# Fitting a nanobody to a GNAT acetyltransferase

A protein surface that mixes charged side chains, nonpolar patches and exposed backbone poses a chemical problem: binding strips water from all of them, and each needs a suitable replacement. Here that surface belonged to an acetyltransferase (GNAT) family protein from Marinomonas, and the binder was a 113-residue nanobody.

Target sequence: MQTHTLTVERVPALWFLLVKKFYQQHYPSGKPNKADPIWVLKEGHNIVSAVRLKQLSDCQLLTAMVTAPQHREKGLGGYLLNAIESALAEKACYCFAFSHLVPFYQKHGFCPIKPEQLPSLLAQRFNAYTAQGRQLSPMLFTG

Starting nanobody: EVQLVESGGGVVQPGGSLRLSCVASRITIRNRLMAWYRQTPGNQRDWLATIFISGSTKYADSVKGRFTVSRDNAKNTVYLQMNSLRPEDTALYYCRDLVSGYWGQGTLVTVSS

Predicted starting complex, target first:
């Protein structure tokens, strides 16, 4: 049982630099963008997990999901996903899960889909990633 | 090819209630993520509520506790129960199949004394 407060919040513009440092430290390729909502899980004042919801005109892509190494295996990524379900509900929300993370996303309301079921913009992005050799499964948040 | 037809809009006094219906054809709503949005003139459509395939629901903060989304799979219909209506709820209300992206035509709700 943890003795300190967990909070989930959308990162305001004023705090963007703190989230940028978190990504630089734990997920450098995740490059946060002020234009897309970023949600963080904090333990006390410390960011311990983060995720970005990239906004497209008719849908969104959940990306850049990261939990700090010392906090992994404690369910904190799932806690973050559960806490932002309203944001996931606002538009069709997809993710491109690494093959080993498919069970994690399935536990939290995502369902595998065929690449042909992706909207065209996401299909193009998915094809580019897999052409680079990444082992990804497209998924849709179904609740 | 998806067709969504909203109905149930009208004029109502502040504090009143309305139930909107969205009848779907050429899809089975049991297997769909269905959502309600509203739009005032000159603005983007605002998300209000989603009902997931599982039957679970999520709401925008502005309507939580006042609006309830539900579905009747036998009638292939999604509902929006709107209680404690306010003048700021005046808008054109749309349902949407989130997976296909198709919209209904909208139904007008006017809340005024």
């Amino acid at each position: 049982m943890q003795t300190h407060t967990l909070t989930v919040e959308r990162v305001p513009a004023l705090w963007f630099l703190l989230v940028k440092k978190f990504y630089q430290q734990h997920y450098p390729s995740g490059k946060p963008n002020k234009a897309d909502p970023i949600w963080v899980l904090k333990e006390g004042h410390n960011i311990v997990s983060a995720v970005r919801l990239k906004q497209l005109s008719d849908c969104q892509l959940l990306t850049a999901m990261v939990t700090a190494p010392q906090h992994r295996e404690k369910g904190l990524g799932g806690y973050l996903l559960n806490a932002i379900e309203s944001a996931l509900a606002e538009k069709a929300c997809y993710c491109f899960a690494f093959s080993h993370l498919v069970p994690f996303y399935q536990k939290h309301g995502f369902c595998p889909i065929k690449p042909e079921q992706l909207p065209s913009l996401l299909a193009q992005r998915f094809n580019a990633y897999t052409a680079q050799g990444r082992q990804l499964s497209p998924m849709l948040f179904t609740g | 090819e998806v067709q969504l037809v909203e109905s149930g809009g009208g004029v109502v006094q502040p504090g009143g209630s309305l139930r909107l219906s969205c009848v779907a054809s050429r899809i089975t709503i049991r297997n769909r993520l269905m959502a309600w949005y509203r739009q005032t003139p000159g603005n983007q459509r605002d998300w209000l509520a989603t009902i997931f395939i599982s039957g679970s629901t999520k709401y925008a903060d502005s309507v939580k506790g006042r609006f309830t989304v539900s579905r009747d799979n036998a009638k292939n219909t999604v509902y929006l129960q709107m209680n404690s209506l306010r003048p700021e709820d005046t808008a054109l209300y749309y349902c949407r199949d989130l997976v296909s992206g198709y919209w209904g035509q909208g139904t007008l709700v006017t809340v005024s004394s």

Nothing was measured at the bench; every structure and outcome below came from a computational prediction. Residues are numbered sequentially along each chain, not by an antibody scheme.

The site combined a helical stretch around the target's Glu85 and Ala89, loop residues Asp58, Lys91 and Ala92, and the chain's end, Leu140 to Gly143. In the starting model, the nanobody's Trp47 rested against the target's Ser86, Ala89 and Glu90, its Tyr37 hydrogen-bonded to the Glu90 backbone, and its Lys58 paired with Glu85. Each mutant was made from, and compared with, the best design so far, called the working design.

## 1. S56R

The nanobody's Ser56, in CDR2, had no lasting contact with the target. The arginine mutant scored above the starting sequence and became the working design. Arg56 formed a salt bridge with the target's Glu85 and lay against Gly143, while the binder's Leu98 gained contact with the target's Ala92. The long, positive side chain probably reached a carboxylate that serine could not.

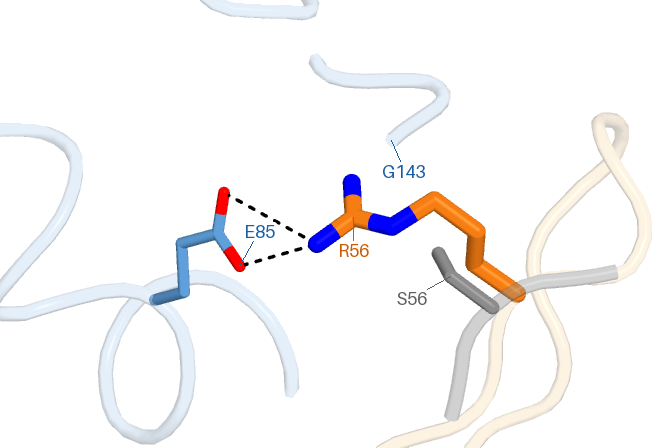
S56R near Glu85 and Gly143, with the old side chain gray, the new one orange and target residues blue. The close-ups each come from a single predicted structure, whose polar contacts are dashed; the discussion ignores those that don't recur across predictions.

## 2. G101S

Gly101, in the binder's CDR3, also lacked a steady partner. With serine there, predicted affinity was higher, and the mutation was kept. Ser101 only grazed the target's Asp58, and the binder's Lys58 lost its packing on the target's Ala89. These contacts do not explain the gain, though serine may have restrained the loop.

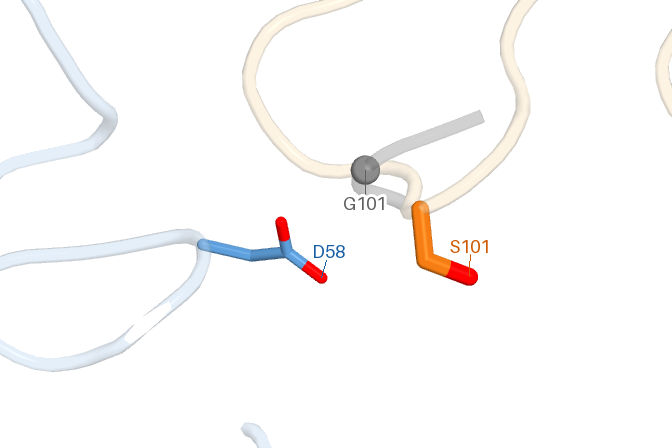
G101S beside the target's Asp58.

## 3. R96A

The binder's Arg96, in CDR3, formed a salt bridge with the target's Asp58. Shortening it to alanine was predicted to destabilize the complex, so arginine stayed. Ala96 made no steady contact. The binder's Ser101 now packed on Asp58, but a neutral side chain was presumably a poor substitute for a counter-charge.

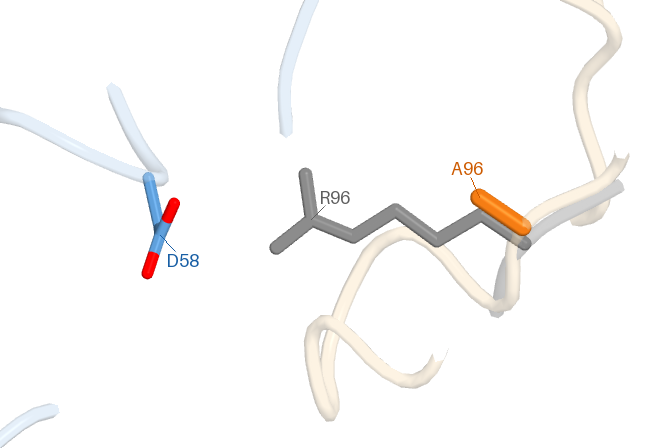
R96A with the target's Asp58.

## 4. F52Y

Phe52, in the binder's CDR2, lay against the target's Ala89, Phe141, Thr142 and Gly143. The tyrosine mutant scored far below the working design and was dropped. Tyr52 touched the same residues, so the contacts offer no explanation. Its hydroxyl may have added unwelcome bulk or polarity to a largely nonpolar spot.

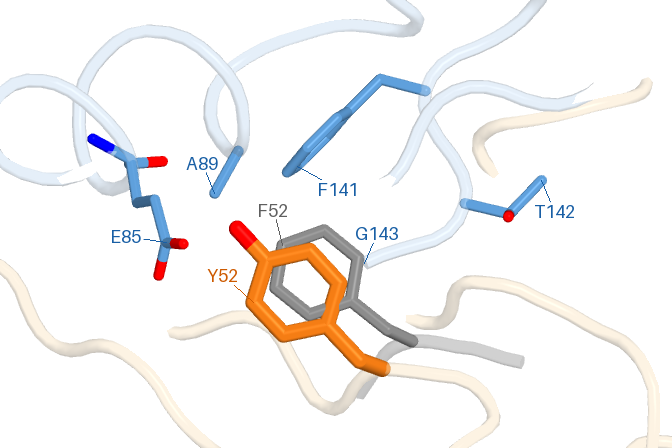
F52Y among the target's Ala89, Phe141, Thr142 and Gly143.

## 5. I53H

The binder's Ile53 packed against the target's Thr142. Histidine gave a lower predicted affinity and was not retained. His53 hardly reached Thr142, although the binder's Arg56 and Lys58 picked up contacts with the target's Gly143 and Ala89, respectively. A flat, polar ring probably fitted the threonine less well than a branched hydrocarbon.

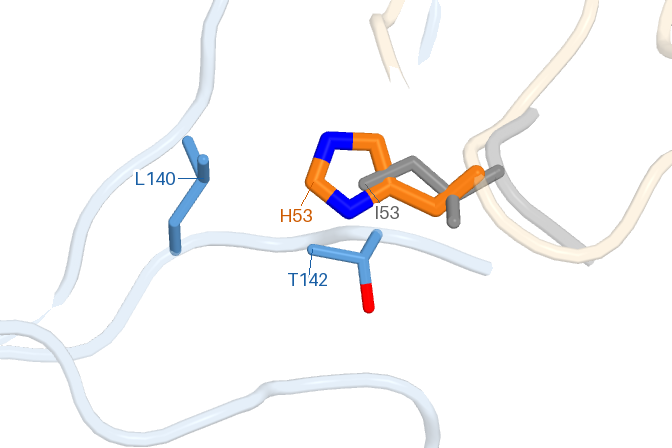
I53H near the target's Leu140 and Thr142.

## 6. L98D

Leu98, in the binder's CDR3, rested on the target's Lys91 and Ala92. Aspartate was predicted to destabilize the complex severely, and leucine remained. No reliable binding arrangement emerged. A nearby lysine might seem to invite an acid, but leucine probably used its hydrocarbon portion or backbone rather than its charged tip.

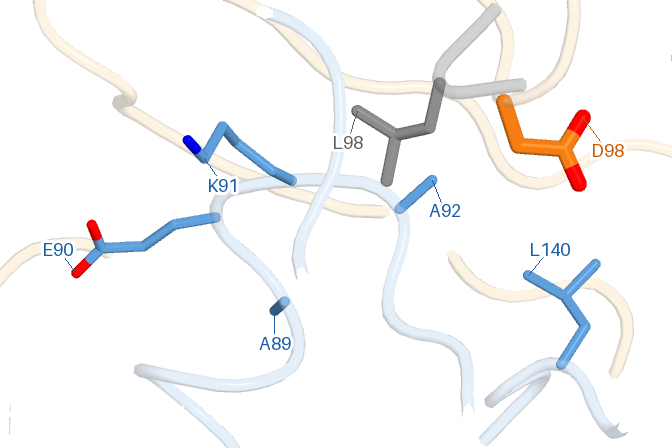
L98D overlaid on the working design's pose, near the target's Lys91 and Ala92.

## 7. L98Y

Tyrosine next replaced the binder's Leu98 against the target's Lys91 and Ala92. This mutant scored far below the working design and was discarded. Its placement was too uncertain to assign contacts; the ring may have been too large, or its hydroxyl too polar.

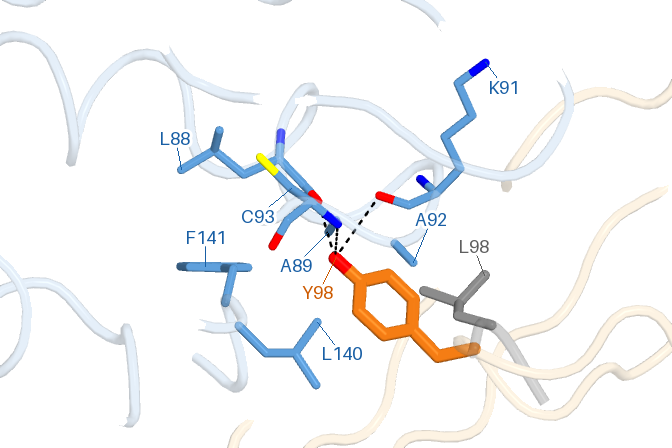
L98Y with the target's Lys91, Ala92, Leu140 and Phe141.

## 8. L98F

Phenylalanine offered a wholly nonpolar ring where the binder's Leu98 met the target's Lys91 and Ala92. Predicted affinity was much lower, and the mutant was set aside. Again the model found no dependable complex. Hydrophobicity alone seemed insufficient, suggesting that shape mattered too.

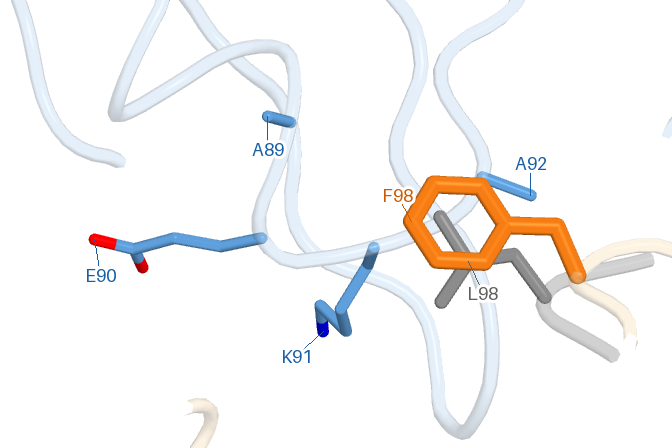
L98F beside the target's Ala89 to Ala92.

## 9. L98E

Glutamate, with a longer reach than aspartate, took the place of the binder's Leu98 on the target's Lys91 and Ala92. It scored far below leucine and was rejected. With the docking uncertain, nothing indicated a salt bridge to Lys91. Burying a carboxylate in place of a hydrocarbon was probably costly.

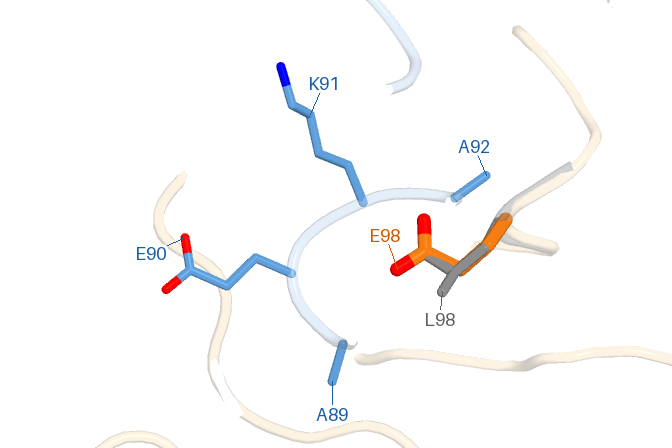
L98E superimposed on the working design's pose, beside the target's Lys91 and Ala92.

## 10. R56W

The binder's Arg56, paired with the target's Glu85, was changed to tryptophan. The mutation was predicted to destabilize the complex greatly and was not adopted. Trp56 packed on the target's Gly143, but the salt bridge was gone. Extra surface apparently could not replace the charge.

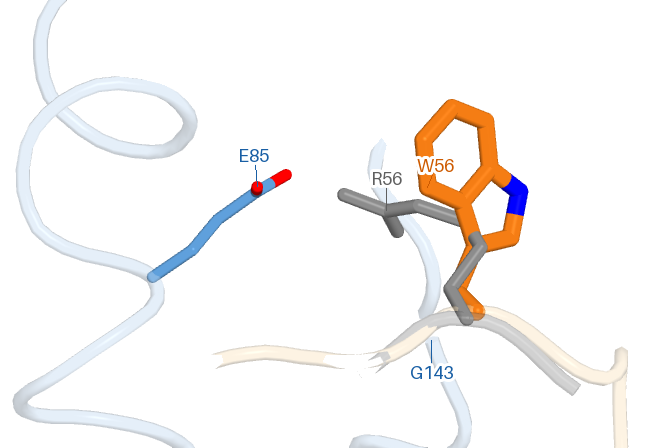
R56W near the target's Glu85 and Gly143.

## 11. R96N

Asparagine replaced the binder's Arg96, the partner of the target's Asp58. Predicted affinity was far lower, so Arg96 stayed. The model could not place this mutant with confidence. Like alanine, asparagine lacks arginine's length and charge, though why it fared worse was unclear.

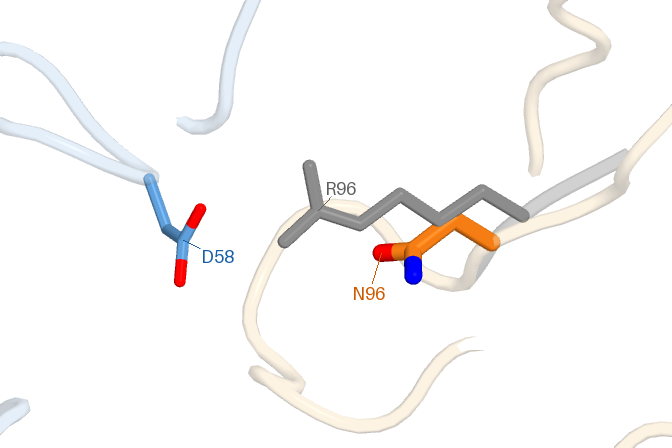
R96N with the target's Asp58.

## 12. R56Q

The binder's Arg56, which bridged to the target's Glu85, became glutamine, a polar but neutral residue. The mutant scored far below the working design and went no further. Gln56 only brushed the target's Glu85 and Gly143. Together with serine and tryptophan, this suggested that the position needed a positive charge with reach.

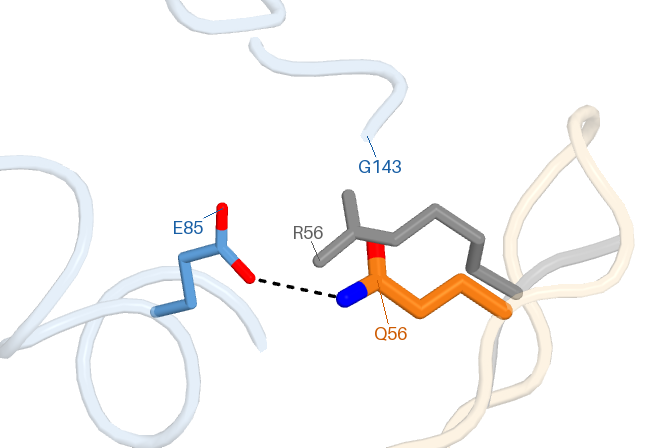
R56Q alongside the target's Glu85 and Gly143.

## 13. L98G

Glycine removed the binder's Leu98 side chain from the target's Lys91 and Ala92 altogether. Predicted affinity was much lower, and leucine was retained. No trustworthy complex resulted. Since glycine adds neither bulk nor charge, leucine's own packing probably mattered, perhaps along with its effect on loop shape.

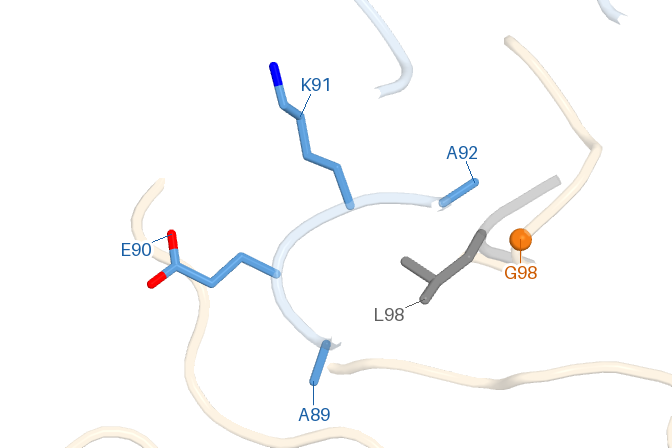
L98G overlaid on the working design's pose, near the target's Ala89 to Ala92.

## 14. T50L

Thr50, in the binder's CDR2, packed on the target's Ala89 and hydrogen-bonded to its backbone. Leucine was predicted to destabilize the complex strongly and was dropped. The binding geometry became uncertain. Leucine has no hydroxyl to offer the backbone, and its greater size may also have caused crowding.

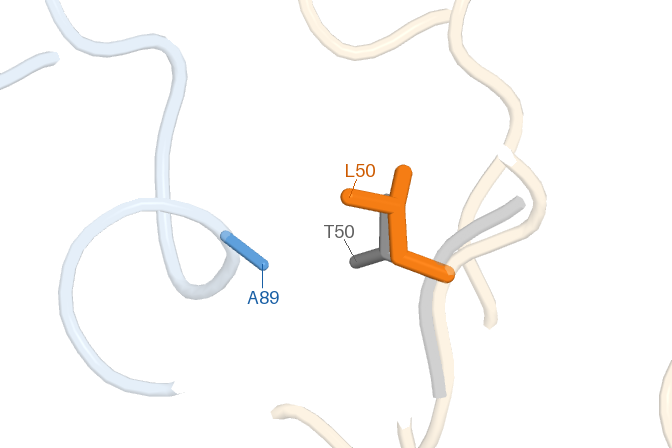
T50L beside the target's Ala89.

## 15. F52L

Leucine replaced the binder's Phe52 against the target's Ala89, Phe141, Thr142 and Gly143. This mutant scored far above the working design and took its place. Leu52 kept contact with Phe141 through Gly143 but left Ala89, which the binder's Lys58 now packed against. A smaller hydrophobic side chain may have let the surfaces settle together, consistent with the result for the larger tyrosine.

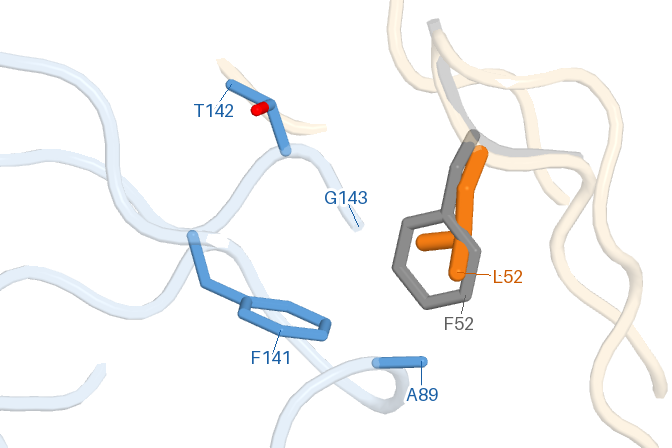
F52L among the target's Ala89, Phe141, Thr142 and Gly143.

## 16. L98E

With Leu52 in place, glutamate was tried again at the binder's Leu98, which still lay on the target's Lys91 and Ala92. Predicted affinity was far lower, and the mutation was discarded. As before, no reliable arrangement appeared, so the apparent preference for leucine survived the change in CDR2.

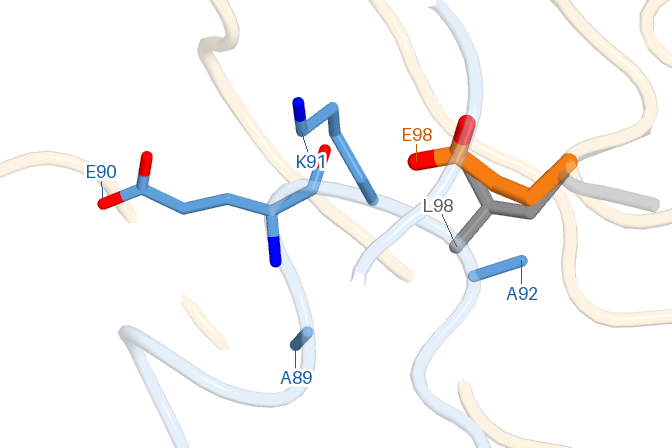
L98E superimposed on the working design's pose, with the target's Lys91 and Ala92.

## 17. V99I

Val99, in the binder's CDR3, packed on the target's Leu140. The isoleucine mutant scored about level with the working design, and valine stayed. Ile99 only skimmed Leu140. The binder's Leu33 and Leu52 lost their packing on the target's Thr142, while Leu33 gained the target's Ala92. The binder's Ser54 made a backbone-to-backbone hydrogen bond with Thr142 and touched Gly143. These gains and losses may have cancelled.

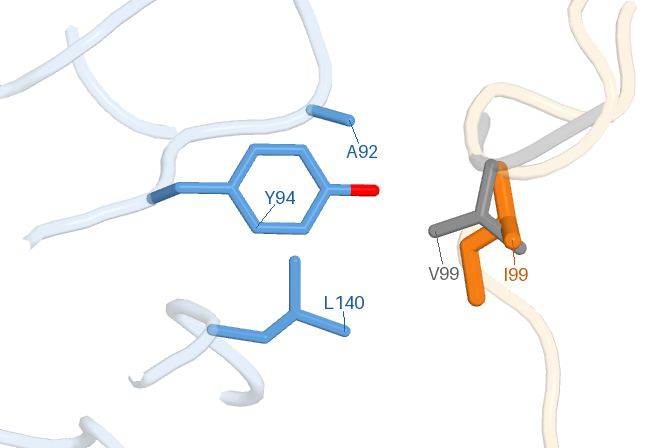
V99I near the target's Ala92, Tyr94 and Leu140.

## 18. L52N

The binder's Leu52, lying on the target's Phe141, Thr142 and Gly143, was exchanged for asparagine. The mutant scored far below the working design and was not kept. It could not be docked convincingly. Asparagine is roughly leucine's shape but polar, so modest size probably helped only when the side chain was also hydrophobic.

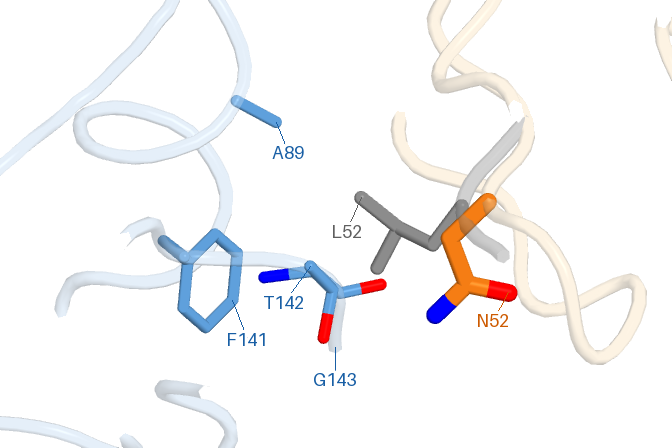
L52N overlaid on the working design's pose, with the target's Ala89 and Phe141 to Gly143.

## What the predictions favor at this site

The best design overall carried S56R, G101S and F52L. It scored far above the start, and its interface was modelled with confidence.

Final nanobody: EVQLVESGGGVVQPGGSLRLSCVASRITIRNRLMAWYRQTPGNQRDWLATILISGRTKYADSVKGRFTVSRDNAKNTVYLQMNSLRPEDTALYYCRDLVSSYWGQGTLVTVSS

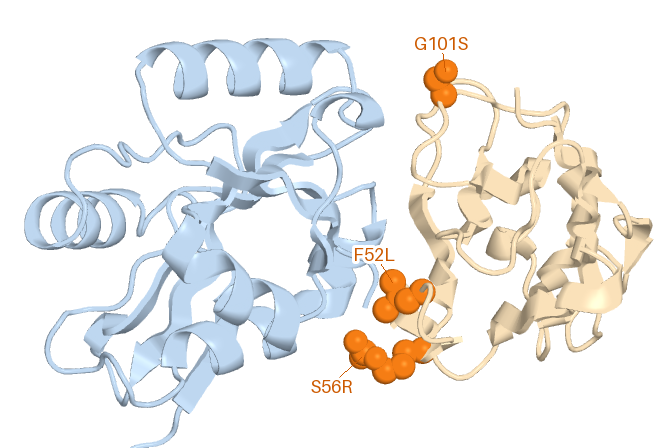
The whole final complex, with the target pale blue, the binder pale orange and the side chains that differ from the start as orange spheres.

The predictions favored long, positive side chains opposite the target's acids: the binder's Arg56 and Lys58 at Glu85, and its Arg96 at Asp58. They also favored aliphatic side chains of moderate size, with the binder's Leu52 and Ile53 against the end of the target chain and its Leu98 on Lys91 and Ala92. Binder position 99 accepted valine or isoleucine, and serine was preferred to glycine at 101 for unclear reasons.

The target's backbone supplied hydrogen bonds, from Ala89 to the binder's Thr50, from Glu90 to its Tyr37, and from Thr142 to the backbone of its Ile53. The binder's Tyr37, Lys58, Trp47 and Leu33 were part of the final interface but were never varied.

On these predictions, a binder should avoid neutral replacements at 56 and 96, aromatic or polar side chains at 52, histidine at 53, leucine at 50, and acids, aromatic rings or glycine at 98.